The target was a globin domain-containing protein from Pseudomonadales.

Target sequence: MNHSELINLSLEQAVAALGDPTDPVFELMYTRHPELKEFLREDNSWQNYMIQEILQNLMAMSEDPSVALAIIRDMTQHHQMIGITAETFKGLYQALLDTIVPVLSGPLRDEMVTLWQDTINRINHSVDSAF

Starting minibinder sequence: MSDAEAIEAYRREVRELHRQAVELYEDKKRNDGAELPKLLETLRELVGVVEEEVAAVERPDVTAHDAKTLAALVKADLRFMRMLVKHFAN

All structures and effects on binding described here came from computed models of the complex, and none was measured.

## Trial 1

Arg79His/Met83Ser altered the binder's third helix, where both original residues packed on target Tyr49. Arg79 also shared a backbone hydrogen bond with it, and Met83 reached target Trp46. The pair was predicted to weaken binding. His79 only grazed the target and Ser83 made no lasting contact, so the shorter side chains probably left this aromatic patch less covered.

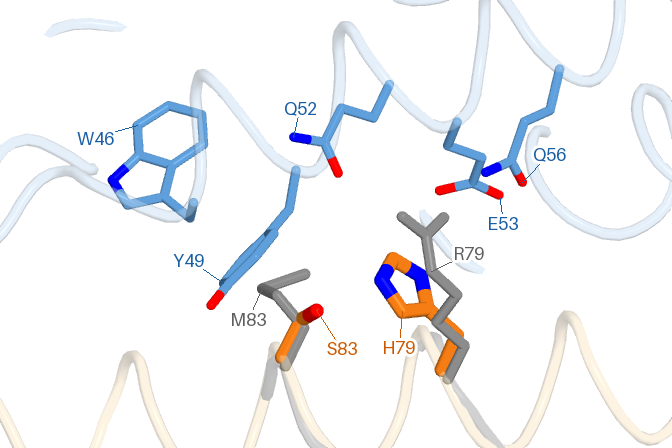
Arg79His/Met83Ser near target Trp46, Tyr49 and Glu53, with old side chains gray, new ones orange and target residues blue. Only one of the repeated predictions is pictured each time, with dashes for its possible hydrogen bonds; the description keeps to bonds found in a majority of the models.

## Trial 2

In helix 2, Glu45Leu/Glu53Asp replaced one glutamate resting on target Met81 and another near the like-charged target Asp74. The result was computed to be strongly unfavorable. Leu45 still touched Met81, Asp53 withdrew from the target, and binder Lys68 lost its packing on target Val67. These modest shifts did not explain so large an effect.

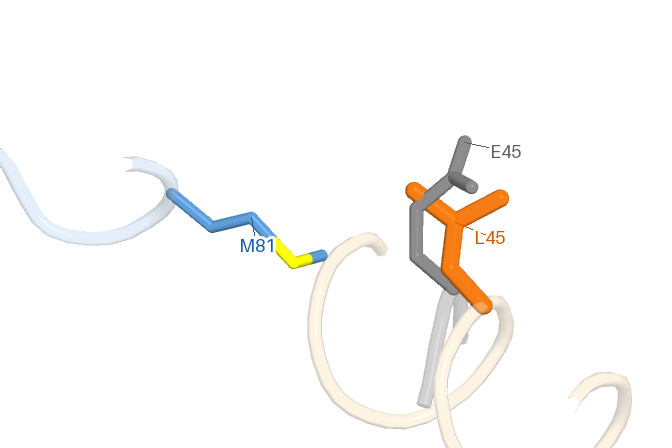
Glu45Leu beside target Met81.

## Trial 3

Ala76Val/Arg79Ala changed Arg79 together with a helix 3 alanine that lightly brushed target Tyr49, Ile71 and Met75. Predicted binding weakened. Val76 packed on Ile71 and Met75, while Ala79 touched Tyr49 without the hydrogen bond. Binder Phe80 lost contact with Met75, suggesting that the branched valine may have crowded its neighbor.

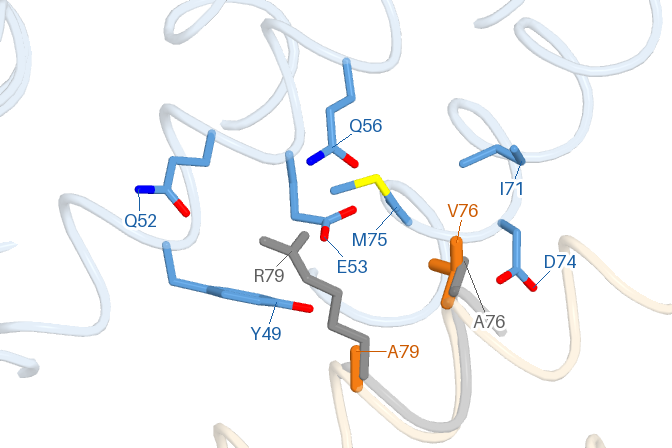
Ala76Val/Arg79Ala with target Tyr49, Glu53, Ile71 and Met75.

## Trial 4

Arg30Glu/Asn31His involved two helix 1 residues with no stable target contact. The mutations were predicted to strengthen binding, and this design became the template. Neither new residue reached the target, and binder Arg79 and Phe80 each lost an interaction with target Tyr49. The contacts therefore left the gain unexplained, although an indirect effect of charge or helix geometry was possible.

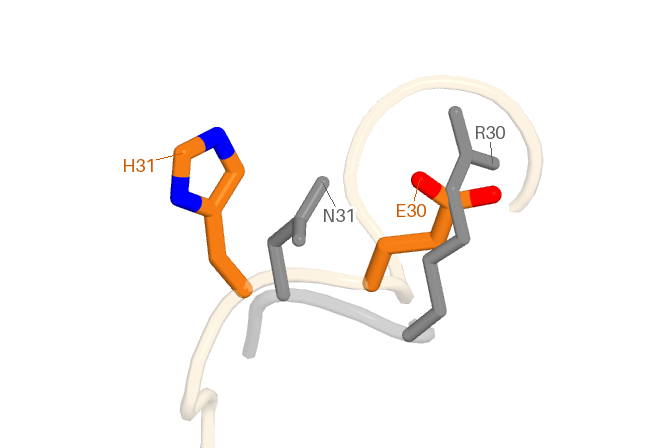
Arg30Glu/Asn31His, with no target residue close enough to be drawn.

## Trial 5

Lys68Gln/Arg79Phe removed two positive charges from helix 3. In the new template, Lys68 formed a salt bridge with target Asp64 and lay against Val67, while Arg79 paired with target Glu53 and hydrogen-bonded to the Tyr49 backbone. The combination was computed to be unfavorable. Gln68 scarcely reached the target and Phe79 only packed on Tyr49, which probably failed to repay the loss of both salt bridges.

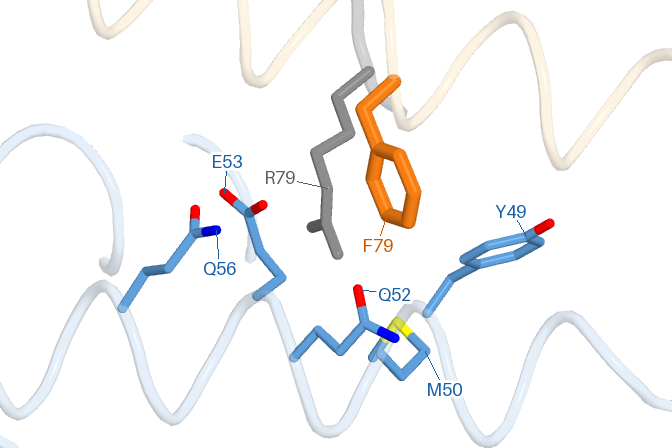
Arg79Phe near target Tyr49, Met50 and Glu53.

## Trial 6

Thr69Phe/Arg79Ile replaced the same arginine and a helix 3 threonine that skimmed target Val67 and Ala70. A large weakening of binding was predicted. Phe69 packed on both residues, and Ile79 on target Tyr49 and Glu53. However, binder His65 lost its hydrogen bonds to target Asp64 and Ser66, and Lys68 lost its salt bridge. The bulky ring may have displaced this polar cluster.

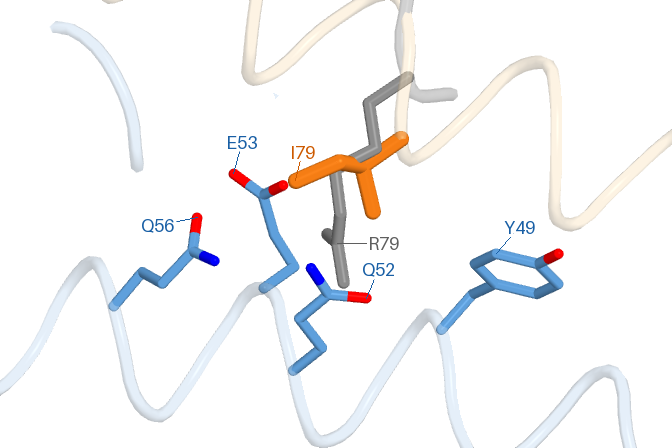
Arg79Ile near target Tyr49, Gln52 and Glu53.

## Trial 7

Asp32Tyr/Thr42Ile combined a helix 1 position away from the target with a helix 2 threonine lying on target Met81 and Ile82. This pair was computed to be favorable and was carried forward in the template. Tyr32 made no steady contact, Ile42 packed on Met81, and binder Val49 gained contact with target His78. Isoleucine plausibly suited the nonpolar methionine better than threonine had, though its contribution was not isolated.

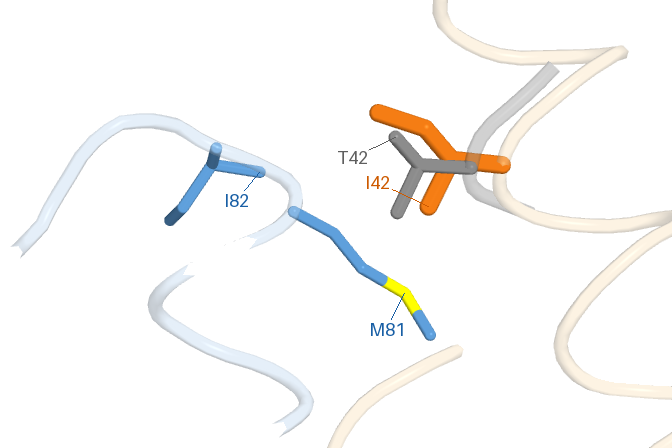
Thr42Ile beside target Met81 and Ile82.

## Trial 8

Leu46Val/Phe80Ala shortened two hydrophobic residues. Leu46, in helix 2, had covered target His78 and Met81, and Phe80, in helix 3, had contacted target Met75, His78 and His79. The mutations were predicted to weaken binding. Val46 retained only Met81 and Ala80 only His78, while binder Leu84 parted from target Ile82. The center of the interface was probably left underfilled.

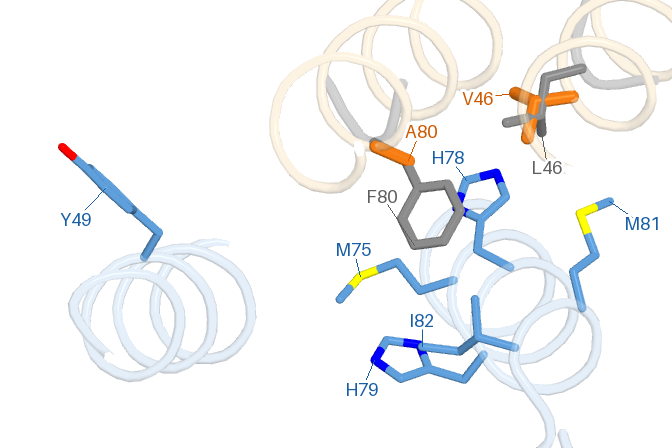
Leu46Val/Phe80Ala with target Met75, His78, His79, Met81 and Ile82.

## Trial 9

Ala72Ile/Arg79Asp changed a helix 3 alanine facing target Ile71 and reversed the charge of the arginine on target Tyr49. Predicted binding was essentially unchanged, and the template was retained. Ile72 kept the Ile71 contact, whereas Asp79 hardly touched Tyr49. Elsewhere, packing on target Ile82 increased, but the Lys68 salt bridge and some packing on target His78 disappeared. Gains and losses may have canceled, and Arg79 was evidently dispensable in this combination.

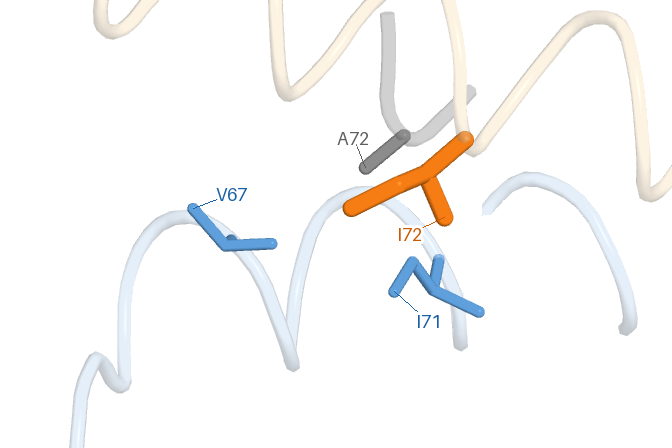
Ala72Ile beside target Val67 and Ile71.

## Trial 10

Lys68Arg/Phe80Leu made conservative substitutions of the lysine on target Asp64 and Val67 and the phenylalanine on target Met75, His78 and His79. They were computed to be highly unfavorable. Arg68 preserved the salt bridge but lost Val67, and Leu80, like alanine before it, failed to reach His79. Side-chain shape thus seemed to matter beyond charge or hydrophobicity.

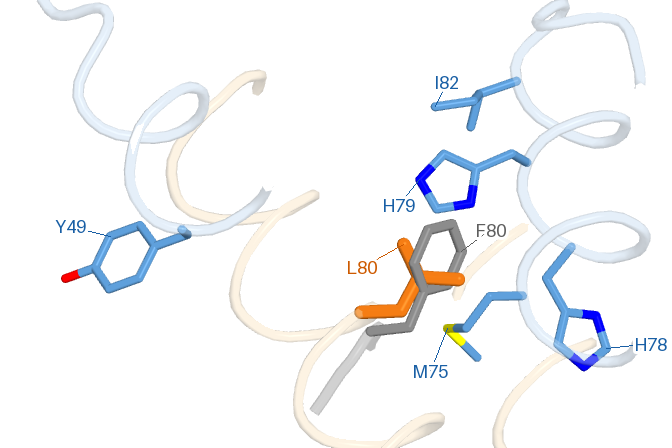
Phe80Leu near target Met75, His78 and His79.

## Trial 11

Leu46Met/Leu73Lys replaced the leucine on target His78 and Met81 and a helix 3 leucine spanning target Ala70, Ile71 and Asp74. Binding was predicted to weaken. Met46 kept both contacts, while Lys73 formed a salt bridge with Asp74 but abandoned Ala70 and Ile71. The ion pair was probably a poor exchange for nonpolar packing.

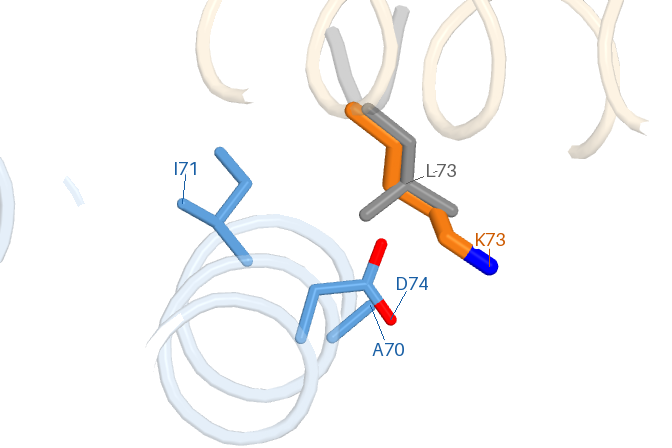
Leu73Lys with target Ala70, Ile71 and Asp74.

## Trial 12

In helix 2, Lys38Ile/Glu53Arg changed a lysine that by then only grazed target Met81 and the glutamate near target Asp74. The computed effect was unfavorable. Ile38 had no stable contact, and Arg53 bridged to Asp74. Binder Val49 and Lys68 lost their packing on target His78 and Val67, respectively, which may have outweighed the better charge match.

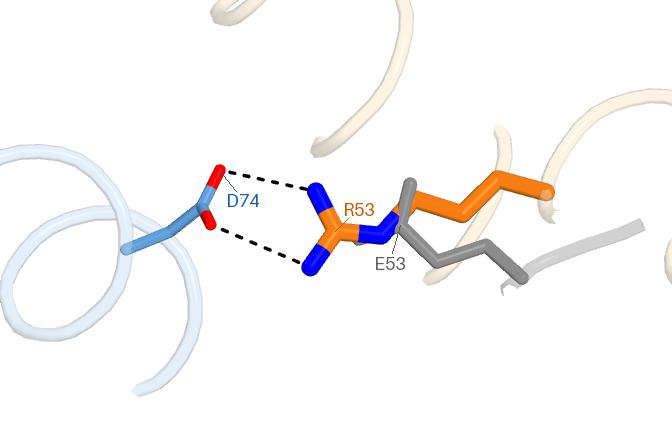
Glu53Arg beside target Asp74.

## Trial 13

Lys68Trp/Asp77Tyr placed aromatic rings in helix 3, replacing the lysine paired with target Asp64 and an aspartate that hydrogen-bonded to target His78 close to Asp74. The pair was predicted to weaken binding greatly. Trp68 packed on Asp64 and Val67 without a salt bridge, and Tyr77 hydrogen-bonded to both Asp74 and His78. Binder Leu46, Val49 and Ala72 each lost a contact, suggesting that the rings disturbed the surrounding fit.

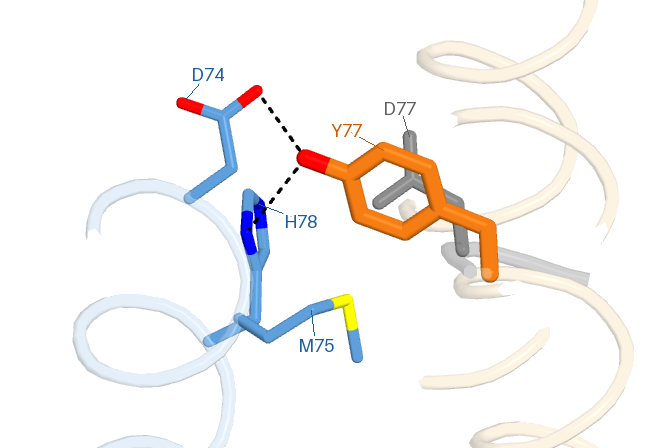
Asp77Tyr with target Asp74, Met75 and His78.

## Trial 14

Ile42Val/Glu45Trp altered two helix 2 residues at target Met81, which Ile42 packed against and Glu45 now only brushed. The change was computed to be unfavorable. Val42 contacted Met81 and Ile82, and Trp45 settled on Met81. Meanwhile, binder Leu46 lost Met81 and Val49 lost target His78, so the new packing may have come at the expense of existing contacts.

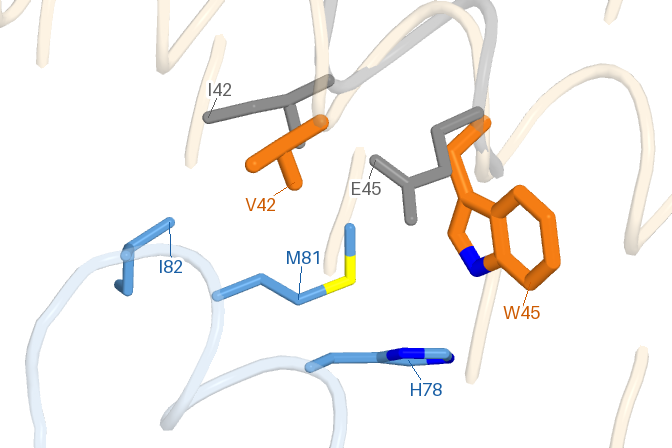
Ile42Val/Glu45Trp near target His78, Met81 and Ile82.

## Trial 15

Ala6Arg/Glu45Arg added positive charge at a noncontacting helix 1 position and at the glutamate beside target Met81. Weaker binding was predicted. Arg6 stayed clear of the target and Arg45 packed on Met81, so the contacts offered no clear reason. As with leucine and tryptophan, packing from position 45 brought no evident benefit.

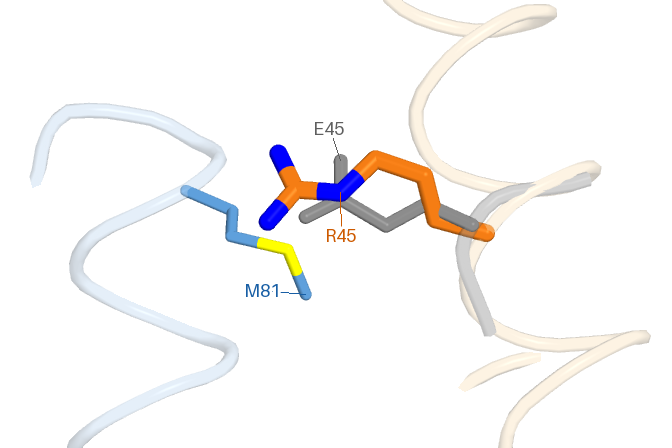
Glu45Arg beside target Met81.

## Trial 16

Ile42Val/Ala64Pro shortened the isoleucine on target Met81 and introduced proline at a helix 3 position with no target contact. This design was computed to be less favorable than the template. Val42 again touched Met81 and Ile82, and Pro64 remained off the interface. Helix 3 gained packing on target Trp46, but binder Lys86 lost its hydrogen bond to target Ser45 and Val49 left target His78. Either mutation could have shifted the helices.

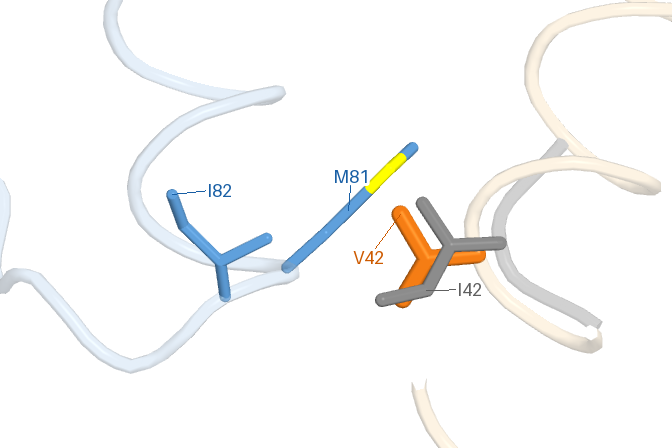
Ile42Val beside target Met81 and Ile82.

## Final design and target preferences

The best design was the template from trial 7, carrying Arg30Glu/Asn31His/Asp32Tyr/Thr42Ile. It was predicted to bind far more strongly than the starting design, with a confidently modelled interface.

Final sequence: MSDAEAIEAYRREVRELHRQAVELYEDKKEHYGAELPKLLEILRELVGVVEEEVAAVERPDVTAHDAKTLAALVKADLRFMRMLVKHFAN

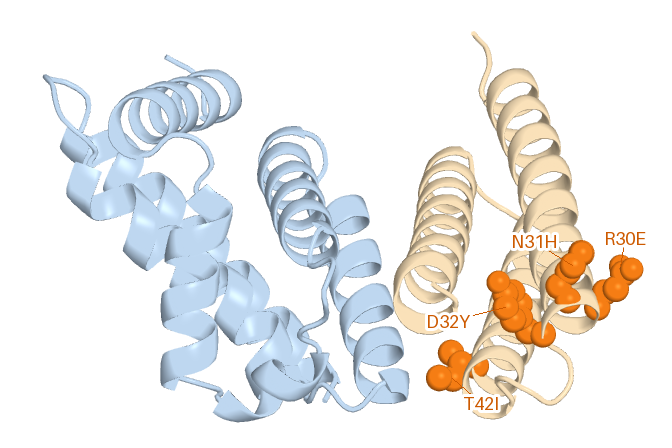
The final complex, with the target pale blue, the binder pale orange and side chains that differ from the start as orange spheres.

Because mutations were tested in pairs, preferences at individual positions remained inferences. The predictions favored a closely fitted hydrophobic core, with binder Phe80 on target Met75, His78 and His79, and Leu73 on target Ala70 and Ile71. From helix 2, aliphatic Ile42, Leu46 and Val49 covered target Met81 and His78.

Around this core, the favored design kept binder His65 and Lys68 as polar partners for target Asp64, and Asp77 as a hydrogen-bonding partner for target His78. Binder Arg79 and Met83 covered target Tyr49, while His87 and Phe88 rested on target Phe39, although these last two were never varied.

The predictions disfavored designs that shrank binder residues 42, 46, 80 or 83, placed bulky rings at 68, 69 or 77, or replaced either helix 2 glutamate at 45 or 53. New salt bridges to target Asp74 did not compensate for lost packing. Overall, the models favored preserving the helix 3 face and presenting a nonpolar side chain to target Met81 from binder position 42.